The target is a polymerase nucleotidyl transferase domain-containing protein from Rhodospirillales.

Target sequence: MNHGLTPSHITIIADVLAPFALQIERVGLFGSRATGTQKPGSDIDLVLYGPLTEAMVDRLWTRFTESLLPVSVDVVAYALIQWPALQRHIDSTMLPLLSQQDLIRLGQKAA

Starting minibinder: SMRRIRVLRLLVKFLRAHPAPYEEQLQGVREMSRANGKGFSLEELRSIVDEARRLIAAERAAAQ

All structures and binding effects described here are computed, and none has been measured.

What does p.Leu11Ile do to the starting binder? Predicted affinity decreases. Neither version settles into a reliable pose, so contacts cannot explain the cost of this helix 1 mutation. The starting design remains the running best.

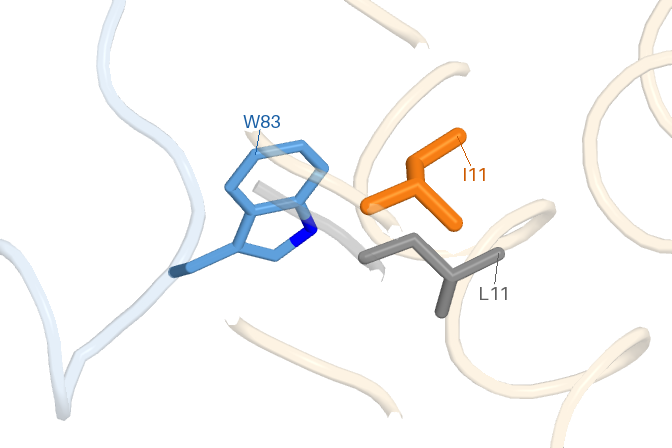
Binder p.Leu11Ile near target Trp83, with the old binder overlaid on the new pose (old side chain gray, new orange, target residues blue). Throughout, dashed lines are the polar contacts of just the one model drawn; the text follows the consensus of the predictions, so the two can differ.

How does p.His18Asn + p.Glu31Leu fare? The modelled interaction gets stronger, and a defined pose appears. Binder Asn18, in a loop, hydrogen-bonds to target His89, while Leu31 on helix 2 rests against target Gln82 and Trp83. Leucine plausibly suits that aromatic surface better than a charged glutamate, though either mutation could be responsible. Both are carried forward.

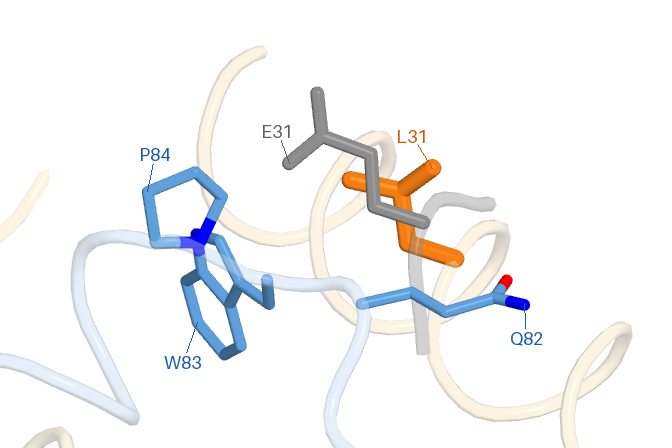
Binder p.Glu31Leu with target Gln82, Trp83 and Pro84.

What happens with p.Arg6Trp + p.Gly28Ile? Predicted affinity decreases sharply. Binder Arg6 on helix 1 had formed a salt bridge with target Asp58 and leaned on Trp61, while Gly28 on helix 2 grazed target Trp83. The mutant has no dependable pose. Losing the charge pair is a plausible cause, but the added bulk at 28 may also matter. Neither mutation is kept.

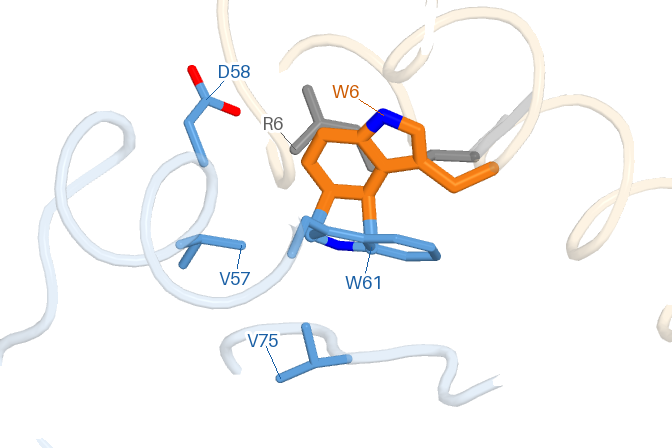
Binder p.Arg6Trp with target Val57, Asp58, Trp61 and Val75.

What is the effect of p.Gln25Leu? It is computed to be favorable. Binder Gln25 on helix 2 had no lasting target contact, whereas leucine just reaches target Trp83. It may extend the nonpolar surface around that ring, although the contact is faint. Leu25 joins the running best.

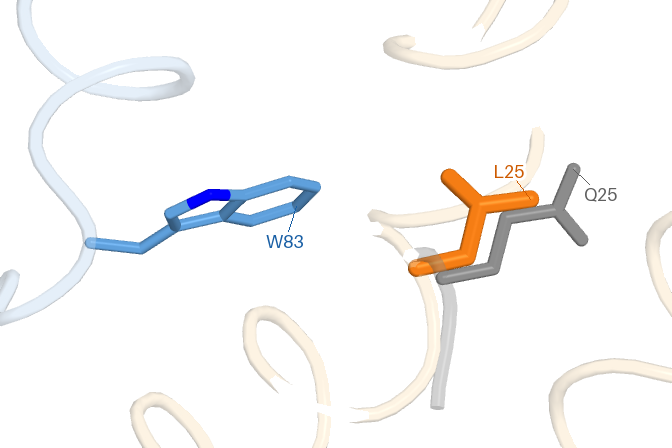
Binder p.Gln25Leu beside target Trp83.

Where does p.Arg34Glu lead? Predicted affinity is essentially unchanged. This binder loop position loses a glancing contact with target Gln82. Elsewhere, binder Arg6 gains a salt bridge to target Glu54, while Leu31 leaves target Gln82. Tolerance of a charge reversal suggests that position 34 contributes little, and arginine stays.

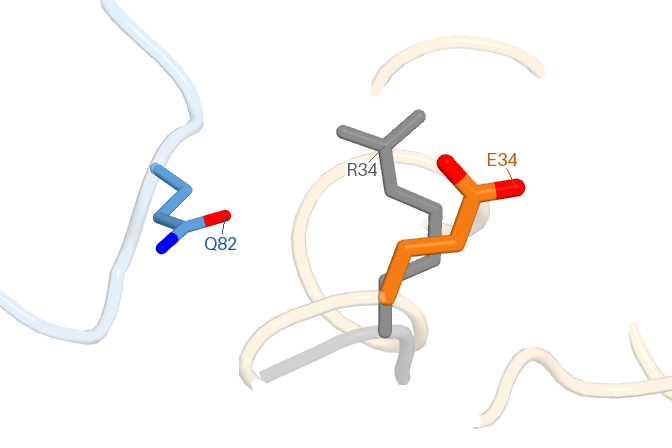
Binder p.Arg34Glu near target Gln82.

How does the binder respond to p.Ile5Tyr + p.Glu43Ala? The modelled interaction strengthens. On helix 1, Tyr5 brushes target Trp61, which isoleucine did not steadily reach. Binder position 43 on helix 3 stays clear of the target. The meeting of aromatic side chains may help, but its share cannot be separated, and both mutations are adopted.

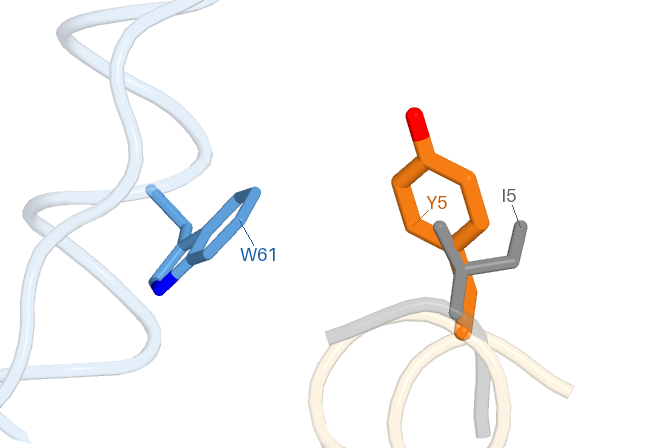
Binder p.Ile5Tyr beside target Trp61.

What comes of p.Tyr5Arg + p.Leu31Glu + p.Arg34Glu? The combination is computed to be strongly unfavorable. None of the new side chains holds a target contact, the pose shifts, and binder Phe14 and Met32 come off target Trp83. Since p.Arg34Glu alone was neutral, the likelier causes are the charges replacing Tyr5 and Leu31, which had faced the target's tryptophans. The running best stands.

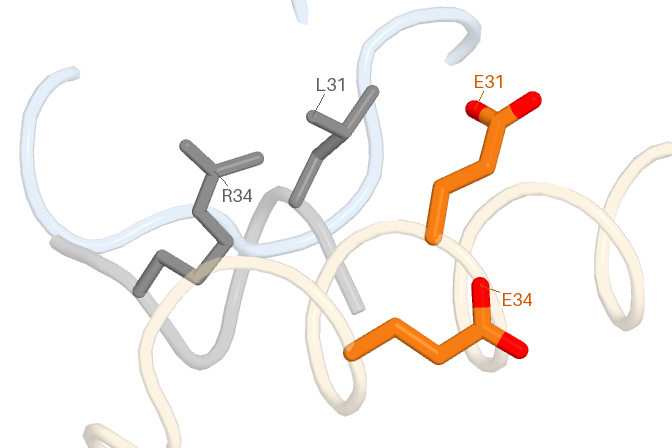
Binder p.Leu31Glu and p.Arg34Glu, with the old binder overlaid on the new pose and no target residue near enough to draw.

What about p.Leu10Trp + p.Arg34Gln? The modelled interaction gets much weaker. Binder Leu10 on helix 1 had nestled against target Phe30, Val76 and Leu86, but tryptophan keeps only Val76. Gln34 skims target Gln82 as arginine did. The larger ring probably fits this hydrophobic patch poorly, and the mutant is dropped.

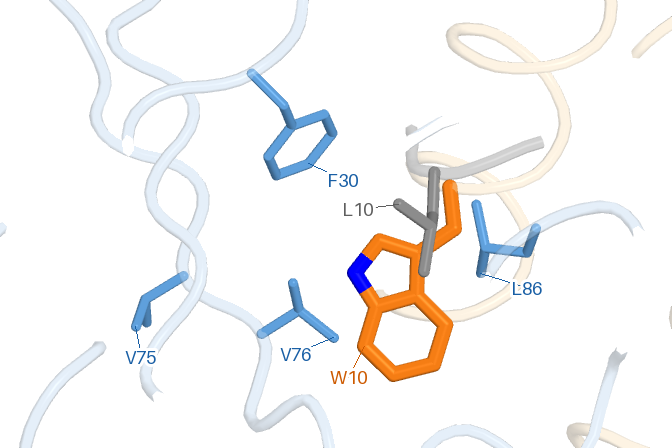
Binder p.Leu10Trp with target Phe30, Val75, Val76 and Leu86.

What follows from p.Pro21Ser + p.Gly28Asp? Predicted affinity holds about steady. Binder loop position 21 remains off the interface, while Asp28 meets target Pro84 and hydrogen-bonds to the backbone of Ala85. The pose shifts, and binder Arg9 and Lys13 lose packing against target Asp74. Gains and losses may cancel, and the running best is unchanged.

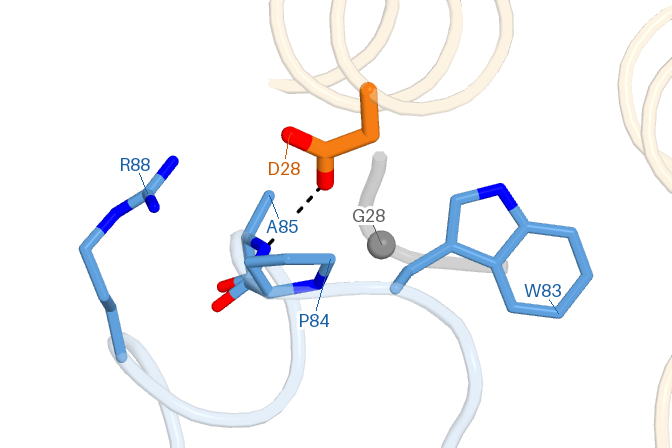
Binder p.Gly28Asp with target Trp83, Pro84, Ala85 and Arg88, the old binder overlaid on the new pose.

How does p.Arg3Lys + p.Ala35Asp + p.Ile48Val compare? Predicted affinity increases. Binder Lys3 on helix 1 forms a salt bridge with target Glu54, where arginine had no stable partner. In the loop, Asp35 puts a like charge near the same glutamate, which alanine had only grazed, and position 48 on helix 3 makes no target contact. The salt bridge may outweigh the repulsion, though no mutation is isolated. All three are retained.

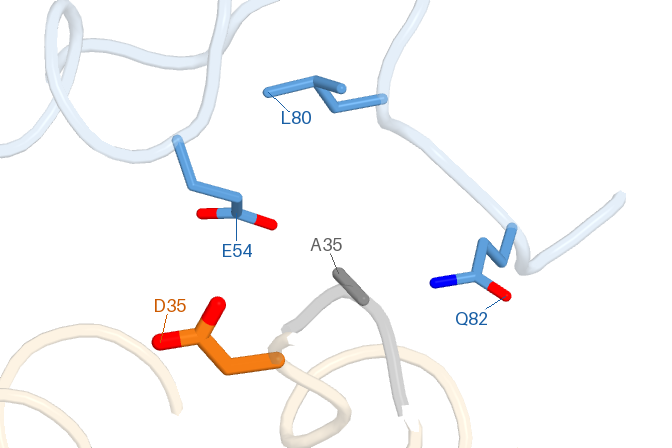
Binder p.Ala35Asp with target Glu54, Leu80 and Gln82.

What results from p.Arg9Lys + p.Leu31Val? The pair is computed to be highly unfavorable. Binder Lys9 on helix 1 preserves arginine's salt bridges to target Asp43 and Asp74, and Val31 still lies against target Gln82 and Trp83. Binder Lys13 loses packing on target Asp43 and Phe14 leaves target His89, but the contacts do not readily explain so large a drop. Arg9 and Leu31 stay.

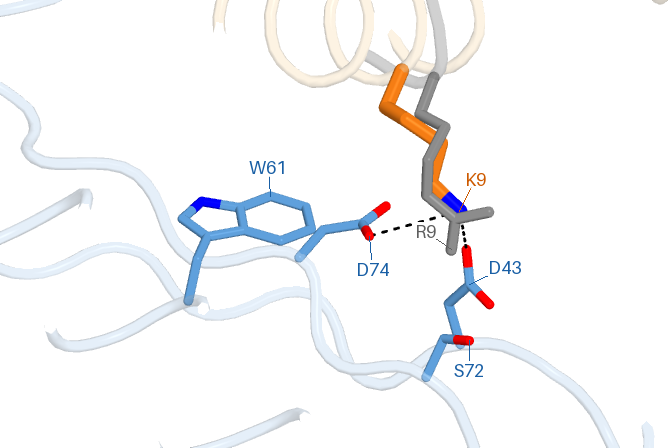
Binder p.Arg9Lys with target Asp43, Trp61, Ser72 and Asp74.

How does p.Leu45Met + p.Leu55Arg turn out? The modelled interaction gets stronger. Both positions lie on binder helix 3 and have no persistent target contact before or after, so the interface offers no explanation. This mutant becomes the running best.

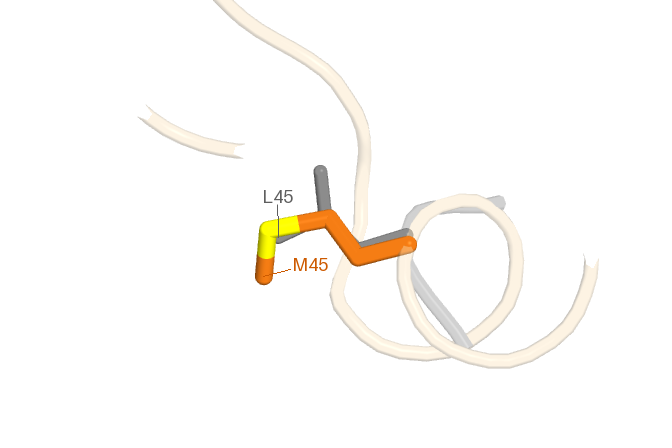
Binder p.Leu45Met, with no target residue near enough to draw.

What does p.Arg6Glu + p.Leu10Tyr + p.Leu31Arg bring? A large decrease in predicted affinity. Binder Glu6 sets a negative charge beside target Asp58, replacing a salt bridge, and gives up target Trp61. Tyr10 keeps target Val76 and Leu86 but loses Phe30, as tryptophan did. Arg31 retains target Gln82 and Trp83 and adds Pro84. Repulsion at 6 and poor fit at 10 are plausible causes, and nothing is carried forward.

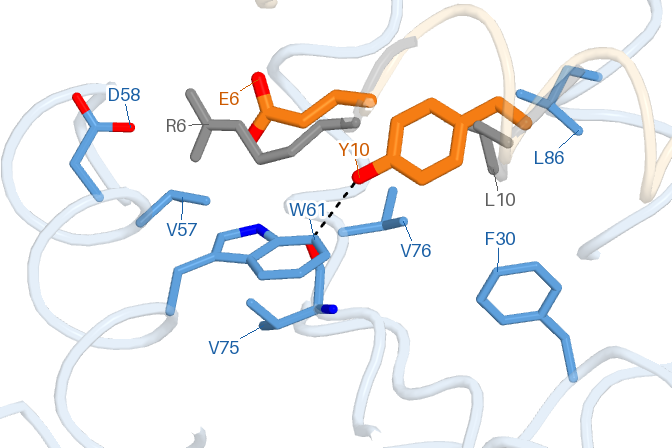
Binder p.Leu10Tyr and p.Arg6Glu with target Phe30, Val57, Asp58, Trp61, Val75, Val76 and Leu86.

What is the outcome of p.Gly28Tyr + p.Leu31Glu? The modelled interaction weakens greatly. Binder Tyr28 reaches target Trp83 and Leu86, but Glu31 loses Trp83 and only skims Gln82. Binder Met32 also leaves target Trp83, and Leu10 leaves target Phe30. The carboxylate may suit this surface poorly, or tyrosine may crowd its neighbors. The mutant is set aside.

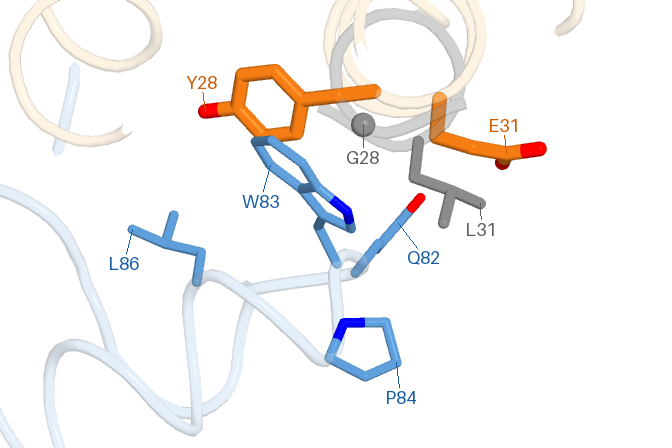
Binder p.Leu31Glu and p.Gly28Tyr with target Gln82, Trp83, Pro84 and Leu86.

How does p.Arg9Leu + p.Leu31Met perform? It is computed to be unfavorable. Binder Leu9 cannot form salt bridges with target Asp43 and Asp74 and lies against Trp61 instead. Met31 keeps target Trp83 while exchanging Gln82 for Pro84. The lost charge pairs may contribute, although the lysine mutant kept them and fell further. Neither mutation is adopted.

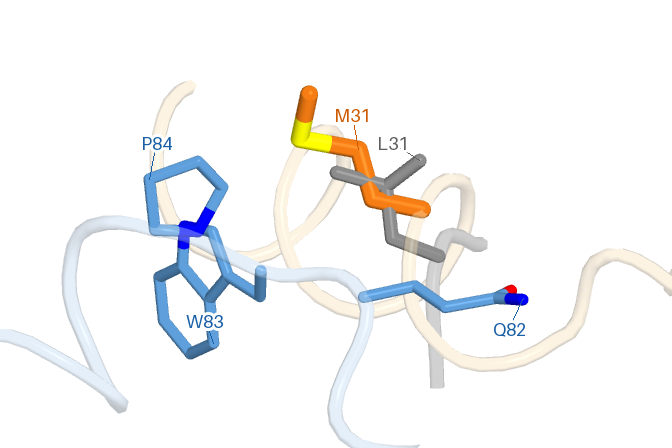
Binder p.Leu31Met with target Gln82, Trp83 and Pro84.

What happens with p.Gly28Asp + p.Met32Gln + p.Ser33Asn on helix 2? Predicted affinity decreases steeply. Binder Asp28 again bonds to the backbone of target Ala85 and contacts Trp83 and Pro84, while position 33 stays off the target. Gln32 gives up methionine's contact with target Trp83 for a light touch on Gln82. The pose shifts, and binder Phe14 and Leu31 also leave Trp83. Asp28 was tolerated earlier, so losing the nonpolar Met32 is a reasonable suspect. The running best holds.

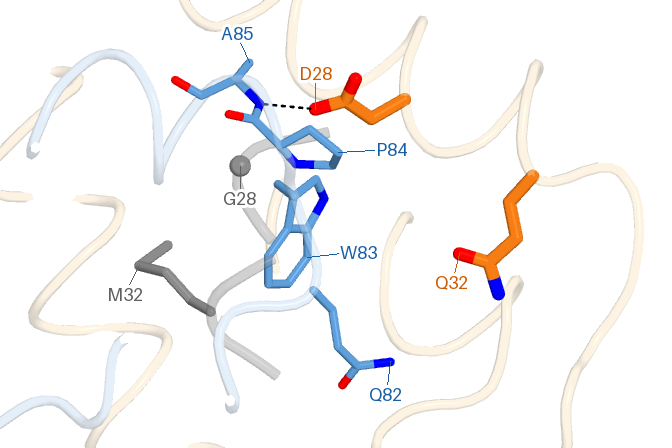
Binder p.Gly28Asp and p.Met32Gln with target Gln82, Trp83, Pro84 and Ala85, the old binder overlaid on the new pose.

What is the effect of p.Arg9Gln + p.Arg34Lys? The modelled interaction gets weaker. Binder Gln9, like leucine, trades the salt bridges with target Asp43 and Asp74 for contact with Trp61, and Leu10 slips off target Phe30. Lys34 only grazes target Glu54 and Gln82. Given the earlier tolerance at 34, losing Arg9 is the likelier cause. The mutant is not kept.

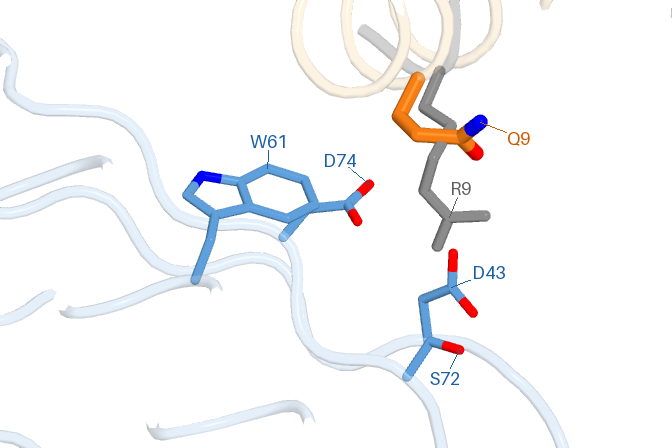
Binder p.Arg9Gln with target Asp43, Trp61, Ser72 and Asp74.

The overall best design is the running best reached with p.Leu45Met + p.Leu55Arg. It has a confidently modelled interface and much higher predicted affinity than the start.

Final minibinder: SMKRYRVLRLLVKFLRANPAPYEELLQGVRLMSRDNGKGFSLAEMRSVVDEARRRIAAERAAAQ

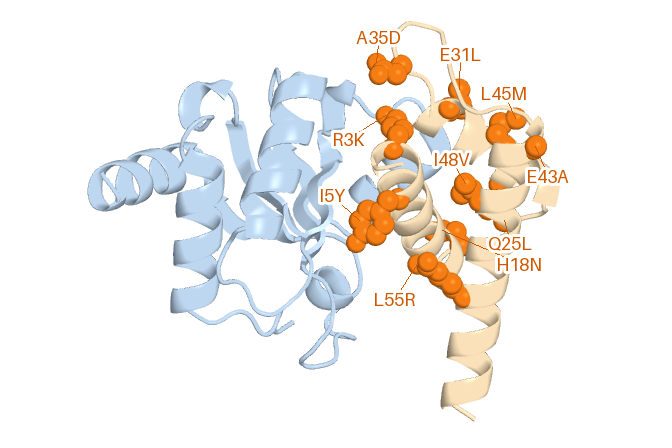
The final complex, with the target pale blue, the binder pale orange and side chains that differ from the start as orange spheres.

The predictions favor a binder that covers the target's hydrophobic surface and meets its acidic residues with positive charge. On binder helix 1, Lys3 pairs with target Glu54, Arg6 with Asp58, Arg9 with Asp43 and Asp74, and Lys13 with Asp43, Asp45 and Asp74. Binder Tyr5 and Arg6 lie against target Trp61, and Leu10 fits against target Phe30, Val76 and Leu86. Target Trp83 is surrounded by the binder's nonpolar Leu11, Phe14, Leu31 and Met32, with Leu25 nearby. Binder Phe14 also reaches target Ala85, Leu86 and His89, and the polar Asn18 hydrogen-bonds to that histidine.

The predictions argue against replacing binder Arg6 or Arg9, putting large aromatics at 10 or bulky side chains at 28, and placing charged or polar residues at 31 and 32. These warnings come from combined mutations, so individual blame is uncertain. Even the conservative exchanges at 9 and 31 were computed to be unfavorable together, which suggests that the target wants the particular shapes of arginine and leucine as well as their chemistry.